Side-chain replacements in a nanobody against NasT

The target is the response regulator NasT from Alphaproteobacteria, and the binder is a nanobody of 122 residues. None of these binders has been made or tested, and all structures and binding effects are computed.

Target sequence: MALRILVAEHDHVTACDLCDTVAEAGYEVEGPHDGITTTIEACQSLRPDLVILDIALSDGMGHELAQRLLDDNVPVILHSERDAVPDVAARFPRATTLAKPCPPADLLGAVSRVLMPA

Starting binder: QVQLVESGGGLVQPGGSLRLSCAASGRGGSLSSFSLMAWFRQAPGQGLEAVATISGRKGFTYYADSVKGRFTISRDNSKNTLYLQMNSLRAEDTAVYYCAAKQSGKGGLDYWGQGTLVTVSS

Residues are numbered sequentially along each chain, without an antibody numbering scheme. The starting binder rests mainly on its CDR2, which lies along a target helix. Binder S55, R57 and K58 hydrogen-bond to target D20, and R57 forms a salt bridge with target E24. Binder F60 lies against target C19, D20, A23 and V29, while binder T53 and Y62 meet target H12. Elsewhere, L36 in CDR1 touches target V13, and K102 in CDR3 pairs with target D17. The framework places both K68 and the like-charged D65 near target D34.

Round 1. If the binder undergoes K106->Y, its complex with the target is predicted to form more readily. The CDR3 lysine has no lasting contact, whereas the tyrosine rests against target P101 and P103, and the backbone of binder G56 gains a hydrogen bond to target D20. Aromatic rings pack well against proline, which may explain the gain. This variant becomes the running best.

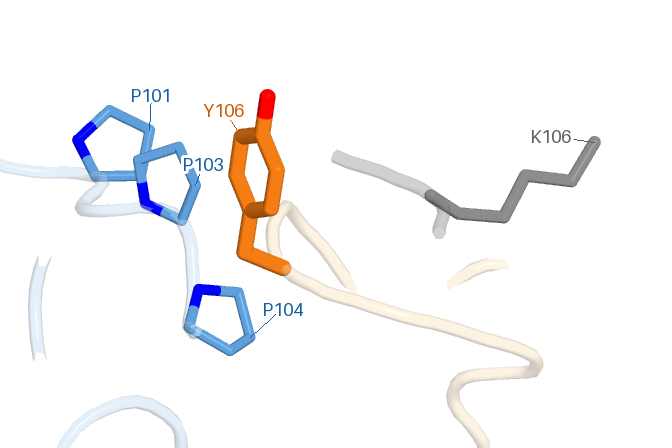
K106->Y near target P101, P103 and P104, with the old binder laid onto the new pose, the old side chain gray, the new one orange and target residues blue. Here and below, any dashes link polar atoms that lie close in one sampled model; a bond that most other predictions lack is treated as absent in the text.

Round 2. Consider Y62->G/G108->D, which is predicted to improve binding. Removing the CDR2 tyrosine gives up a hydrogen bond to the backbone of target E9 and packing against target H12, A15, P32 and D34. Position 108 in CDR3 has no steady contact before or after. Neighboring contacts shift, with binder A50 gaining a backbone hydrogen bond to target H12, so the binder may settle better without the ring. Neither replacement can be credited alone, and both are carried forward.

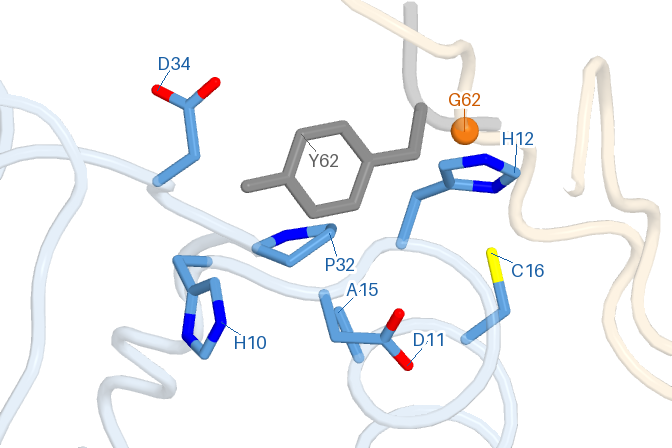
Y62->G beside target H12, A15, C16, P32 and D34.

Round 3. The L36->F variant is predicted to engage the target far less strongly than the running best does. The CDR1 leucine fits against target C16 and D17, and with phenylalanine the binder cannot be placed reliably. The rigid ring is probably too large for this space.

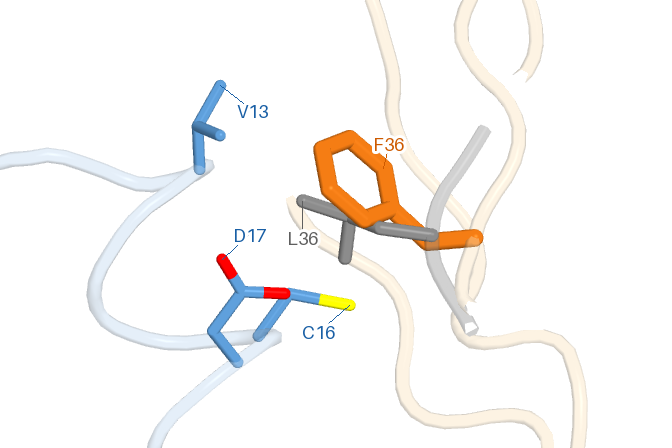
L36->F beside target V13, C16 and D17.

Round 4. Assuming the binder acquires G59->I/F60->L, the complex is expected to be far less stable. In CDR2, G59 only grazes target D20, while F60 covers target C16, C19, D20, A23 and V29. The variant has no dependable pose. Leucine may cover that patch poorly, or isoleucine may strain a turn that needs glycine.

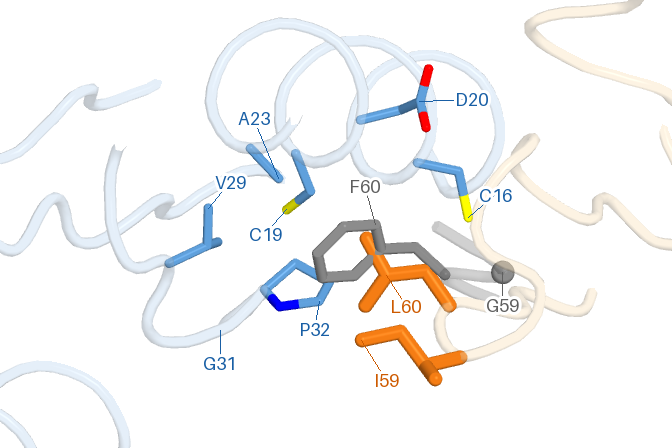
G59->I/F60->L near target C19, D20, A23 and V29.

Round 5. The F60->R replacement severely compromises predicted affinity. It puts a flexible, charged side chain where a ring covers the largely nonpolar patch around target C19, A23 and V29, and no convincing complex emerges. The nearby acid, target D20, apparently cannot compensate for the lost packing.

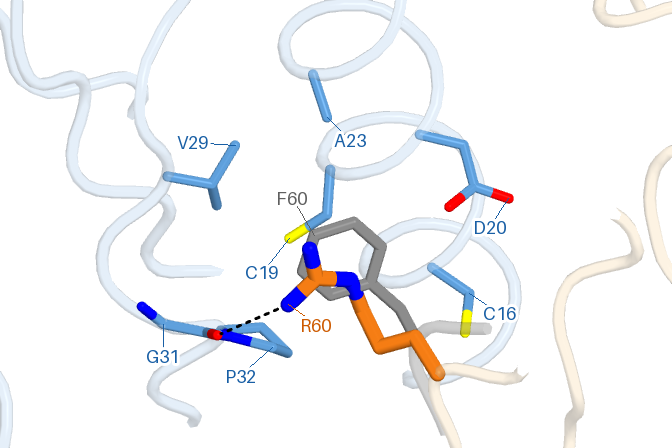
F60->R near target C16, C19, D20, A23 and V29.

Round 6. If the binder undergoes L36->W/K102->Y, the complex is predicted to form far less readily. Binder L36 lies against target C16 and D17, and binder K102 forms a salt bridge with that same aspartate. The variant's position is uncertain, but crowding by tryptophan and loss of the positive charge are both plausible causes.

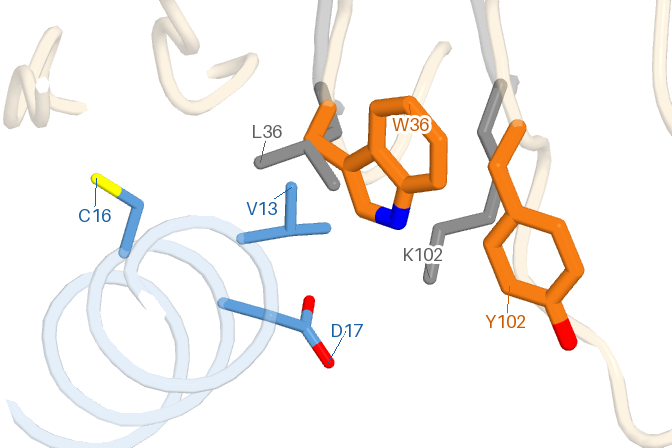
L36->W/K102->Y beside target V13, C16 and D17.

Round 7. Consider S35->R/Y106->N, which leaves predicted binding about the same. In CDR1, a serine that brushes target D20 becomes an arginine that forms salt bridges with target D17 and E24 and a hydrogen bond with T21. In CDR3, the tyrosine's packing against target P101, C102 and P103 gives way to glancing contact. A gain and a loss may be cancelling, and neither replacement is kept.

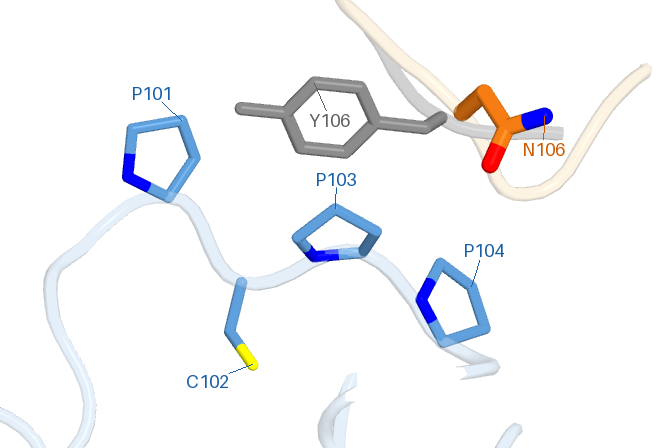
Y106->N beside target P101, C102, P103 and P104.

Round 8. The G105->L variant is predicted to engage the target more strongly than the running best does. The CDR3 glycine makes no steady contact, but leucine reaches target D17 and P104. Binder L36 regains contact with target V13, while binder A50 and T53 lose hydrogen bonds to target H12. The added contact seems to outweigh these losses, and L105 joins the running best.

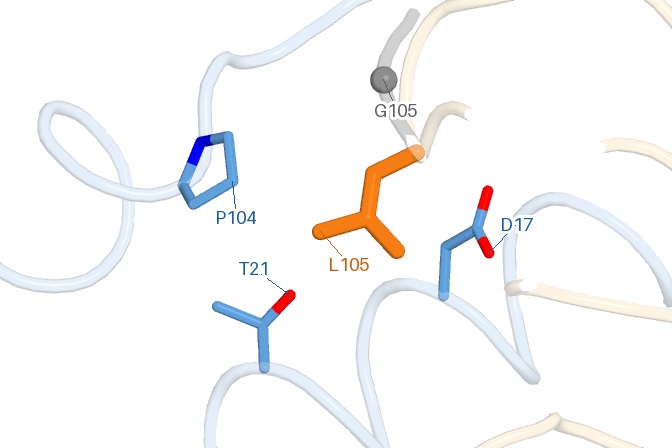
G105->L near target D17, T21 and P104, with the old binder laid onto the new pose.

Round 9. Assuming this running best acquires F60->R, the complex is again expected to be far less stable. The binder's ring now spans target C19, D20, A23, V29 and P32, and arginine leaves no reliable pose. The extra CDR3 packing does not appear to make the ring dispensable.

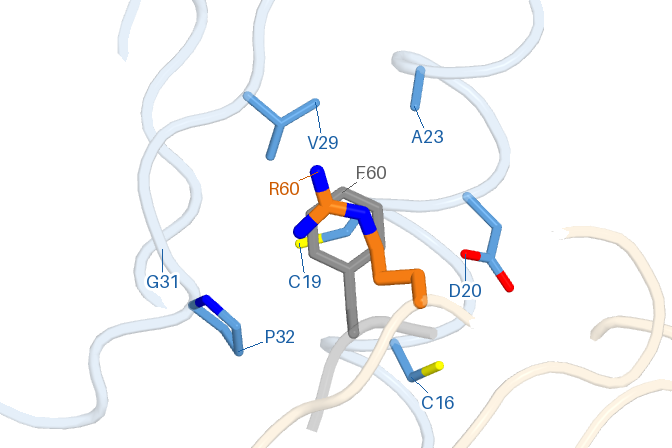
F60->R near target C19, D20, A23, V29 and P32.

Round 10. The F60->S/Y106->I pair sharply reduces predicted affinity. Serine is too small and polar to reproduce the ring's cover of target C19, A23 and V29, and isoleucine replaces a tyrosine resting on target P104. The binder cannot be placed with confidence. Earlier rounds cast suspicion on position 60, though this pair does not isolate it.

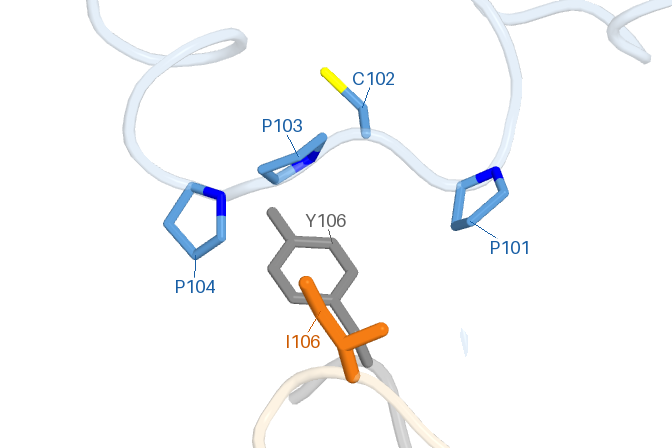
Y106->I near target P101 to P104, with the variant laid onto the earlier design's pose.

Round 11. If the binder undergoes T53->H, the complex is predicted to form far less readily. This CDR2 threonine sits against target H12 and V13, and the histidine variant finds no well-defined pose. There may be too little room for a ring so close to the helix.

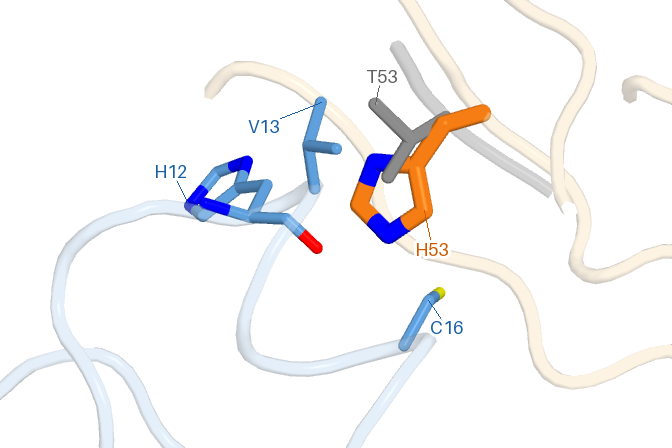
T53->H beside target H12, V13 and C16.

Round 12. Consider L105->V/Y106->F, which has little effect on computed binding. Valine keeps the leucine's contacts with target D17 and P104. Phenylalanine stays on target P104, adds packing with D17 and L18, and makes a backbone hydrogen bond to D17. These conservative replacements seem tolerated, but the added contacts bring no clear benefit, and the running best stands.

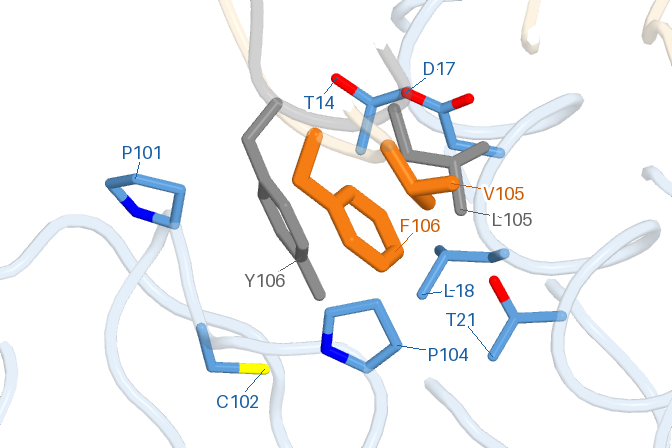
L105->V/Y106->F near target D17, L18, T21 and P104.

Round 13. The F60->V/K102->L variant is predicted to engage the target far less strongly than the running best does. It removes both the ring over target C19, A23 and V29 and the charge paired with target D17. No trustworthy pose results, and either loss could be responsible.

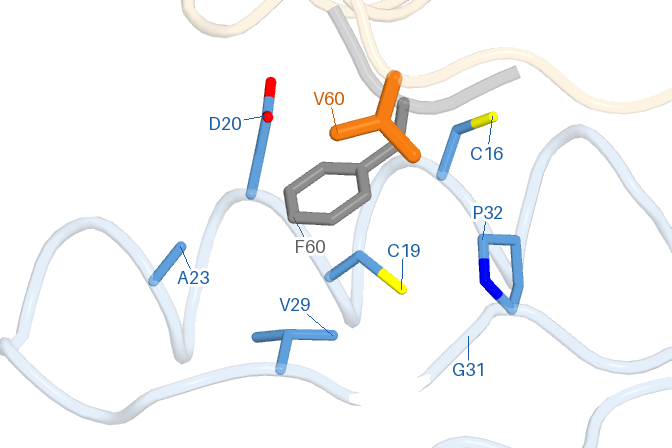
F60->V near target C19, D20, A23 and V29, with the variant laid onto the earlier design's pose.

Round 14. Assuming the binder acquires T53->V/S55->I, the complex is expected to be far less stable. Binder T53 lies against target H12 and V13, while binder S55 touches target C16 and hydrogen-bonds to D20. Both hydroxyls disappear, and the binder's placement becomes uncertain. Valine is close to threonine in size, so the cost may come from lost polarity or from isoleucine's bulk beside the acid.

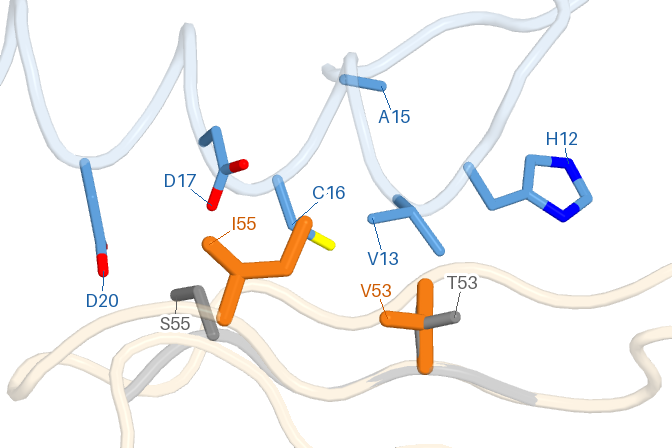
T53->V/S55->I near target H12, V13, C16 and D20, with the variant laid onto the earlier design's pose.

Round 15. The K58->L replacement compromises predicted affinity. At this CDR2 position, leucine retains the backbone hydrogen bond to target D20 and the contact with A23, but loses the salt bridge and packing with target E24. Binder G56 also loses its hydrogen bond to target D20. A positive charge probably suits this acidic end of the helix better.

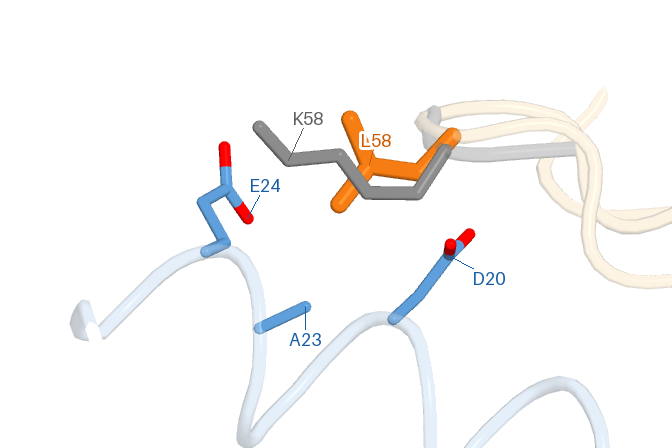
K58->L beside target D20, A23 and E24.

Round 16. If the binder undergoes L105->K, the complex is predicted to form about as readily. Lysine trades packing against target D17 and P104 for salt bridges with target D20 and E24. Binder G56 and R57 lose backbone hydrogen bonds to target D20, while binder A50 and T53 regain hydrogen bonds to target H12. The exchange appears even, and leucine stays.

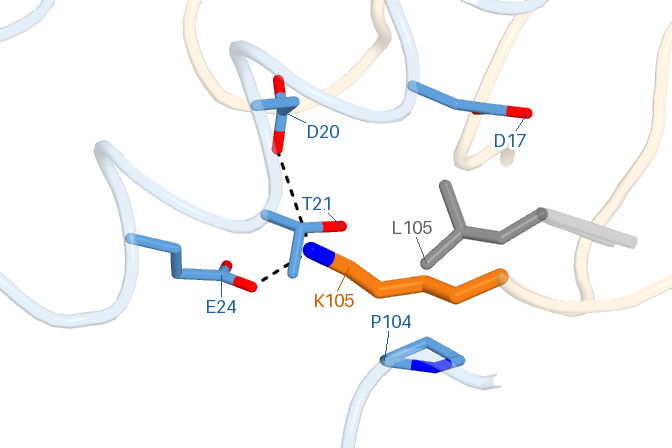
L105->K near target D17, D20, E24 and P104.

Round 17. Consider G62->T/Y106->V, which is predicted to improve binding. Where glycine only skims target H12 and C16, threonine packs against H12 and hydrogen-bonds to it. Valine makes just light contact around target P104, where the tyrosine packs, and binder L105 loses touch with target D17. The threonine's new contacts offer a plausible explanation, although the two effects are not separated. Both replacements enter the running best.

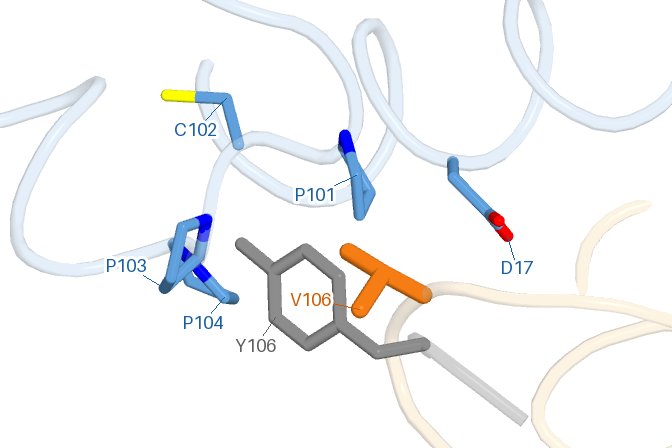
Y106->V near target D17 and P101 to P104.

Round 18. The G107->R variant is predicted to engage the target far less strongly than the running best does. This CDR3 glycine lies just within reach of target V13 and D17. Arginine finds no steady partner, and binder T62 loses its hydrogen bond to target H12. The contacts hardly explain so large a drop, and the loop may need glycine's small size or flexibility.

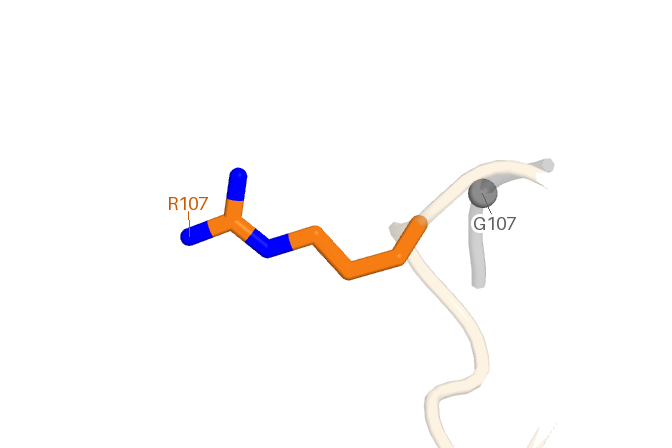
G107->R, with no target residue close enough to be drawn.

Round 19. Assuming the binder acquires T53->I/G107->Y, the complex is expected to be far less stable. Isoleucine turns light contact with target H12, V13 and C16 into packing, and tyrosine reaches target P101, in place of glycine's faint contact with target V13 and D17. These added contacts do not explain the result, though rounds 11 and 18 suggest that both positions resist larger side chains. Neither replacement is kept.

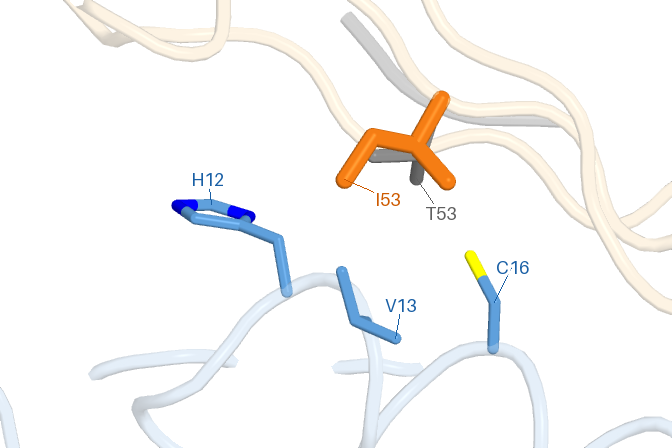
T53->I beside target H12, V13 and C16.

The best design overall comes from round 17. It differs from the start by Y62->T/G105->L/K106->V/G108->D, is predicted to bind far better, and has a confidently modelled interface.

Final binder: QVQLVESGGGLVQPGGSLRLSCAASGRGGSLSSFSLMAWFRQAPGQGLEAVATISGRKGFTTYADSVKGRFTISRDNSKNTLYLQMNSLRAEDTAVYYCAAKQSLVGDLDYWGQGTLVTVSS

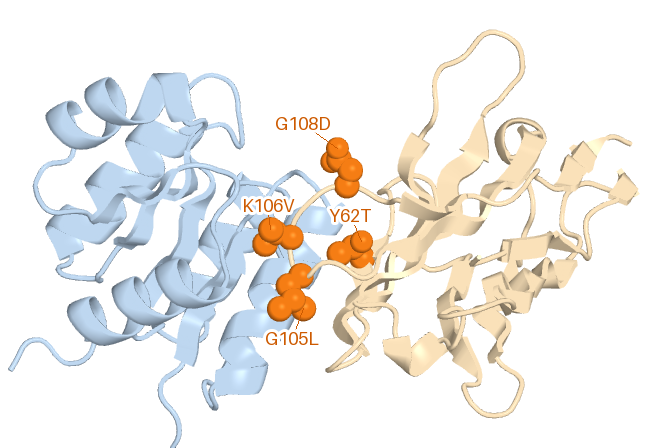
The whole final complex, with the target pale blue, the binder pale orange and the side chains that differ from the start as orange spheres.

The predictions favor a binder that meets both the acids and the nonpolar patch along the target helix. CDR2 carries most of the interface. Binder F60 supplies an aromatic ring over target C19, A23 and V29, while binder S55 and the backbone of G56, R57 and K58 hydrogen-bond to target D20. Positive side chains suit binder positions 57 and 58 near target E24, position 102 near target D17, and position 68 near target D34.

Around this core, the predictions favor modest side chains on the binder: leucine at 36, threonine at 53 and 62, and glycine at 107. Position 105 benefits from a side chain that reaches the target, either by packing or by charge pairing. Position 106, facing the target's prolines, does better with tyrosine than lysine and accepts phenylalanine or valine alongside other replacements. Binder D108 has no demonstrated role of its own.

The predictions argue against replacing binder F60, enlarging positions 36, 53 or 107, or removing the charge at 58. They also caution against losing the hydroxyl at 55 or the charge at 102, although those losses appear only in paired replacements.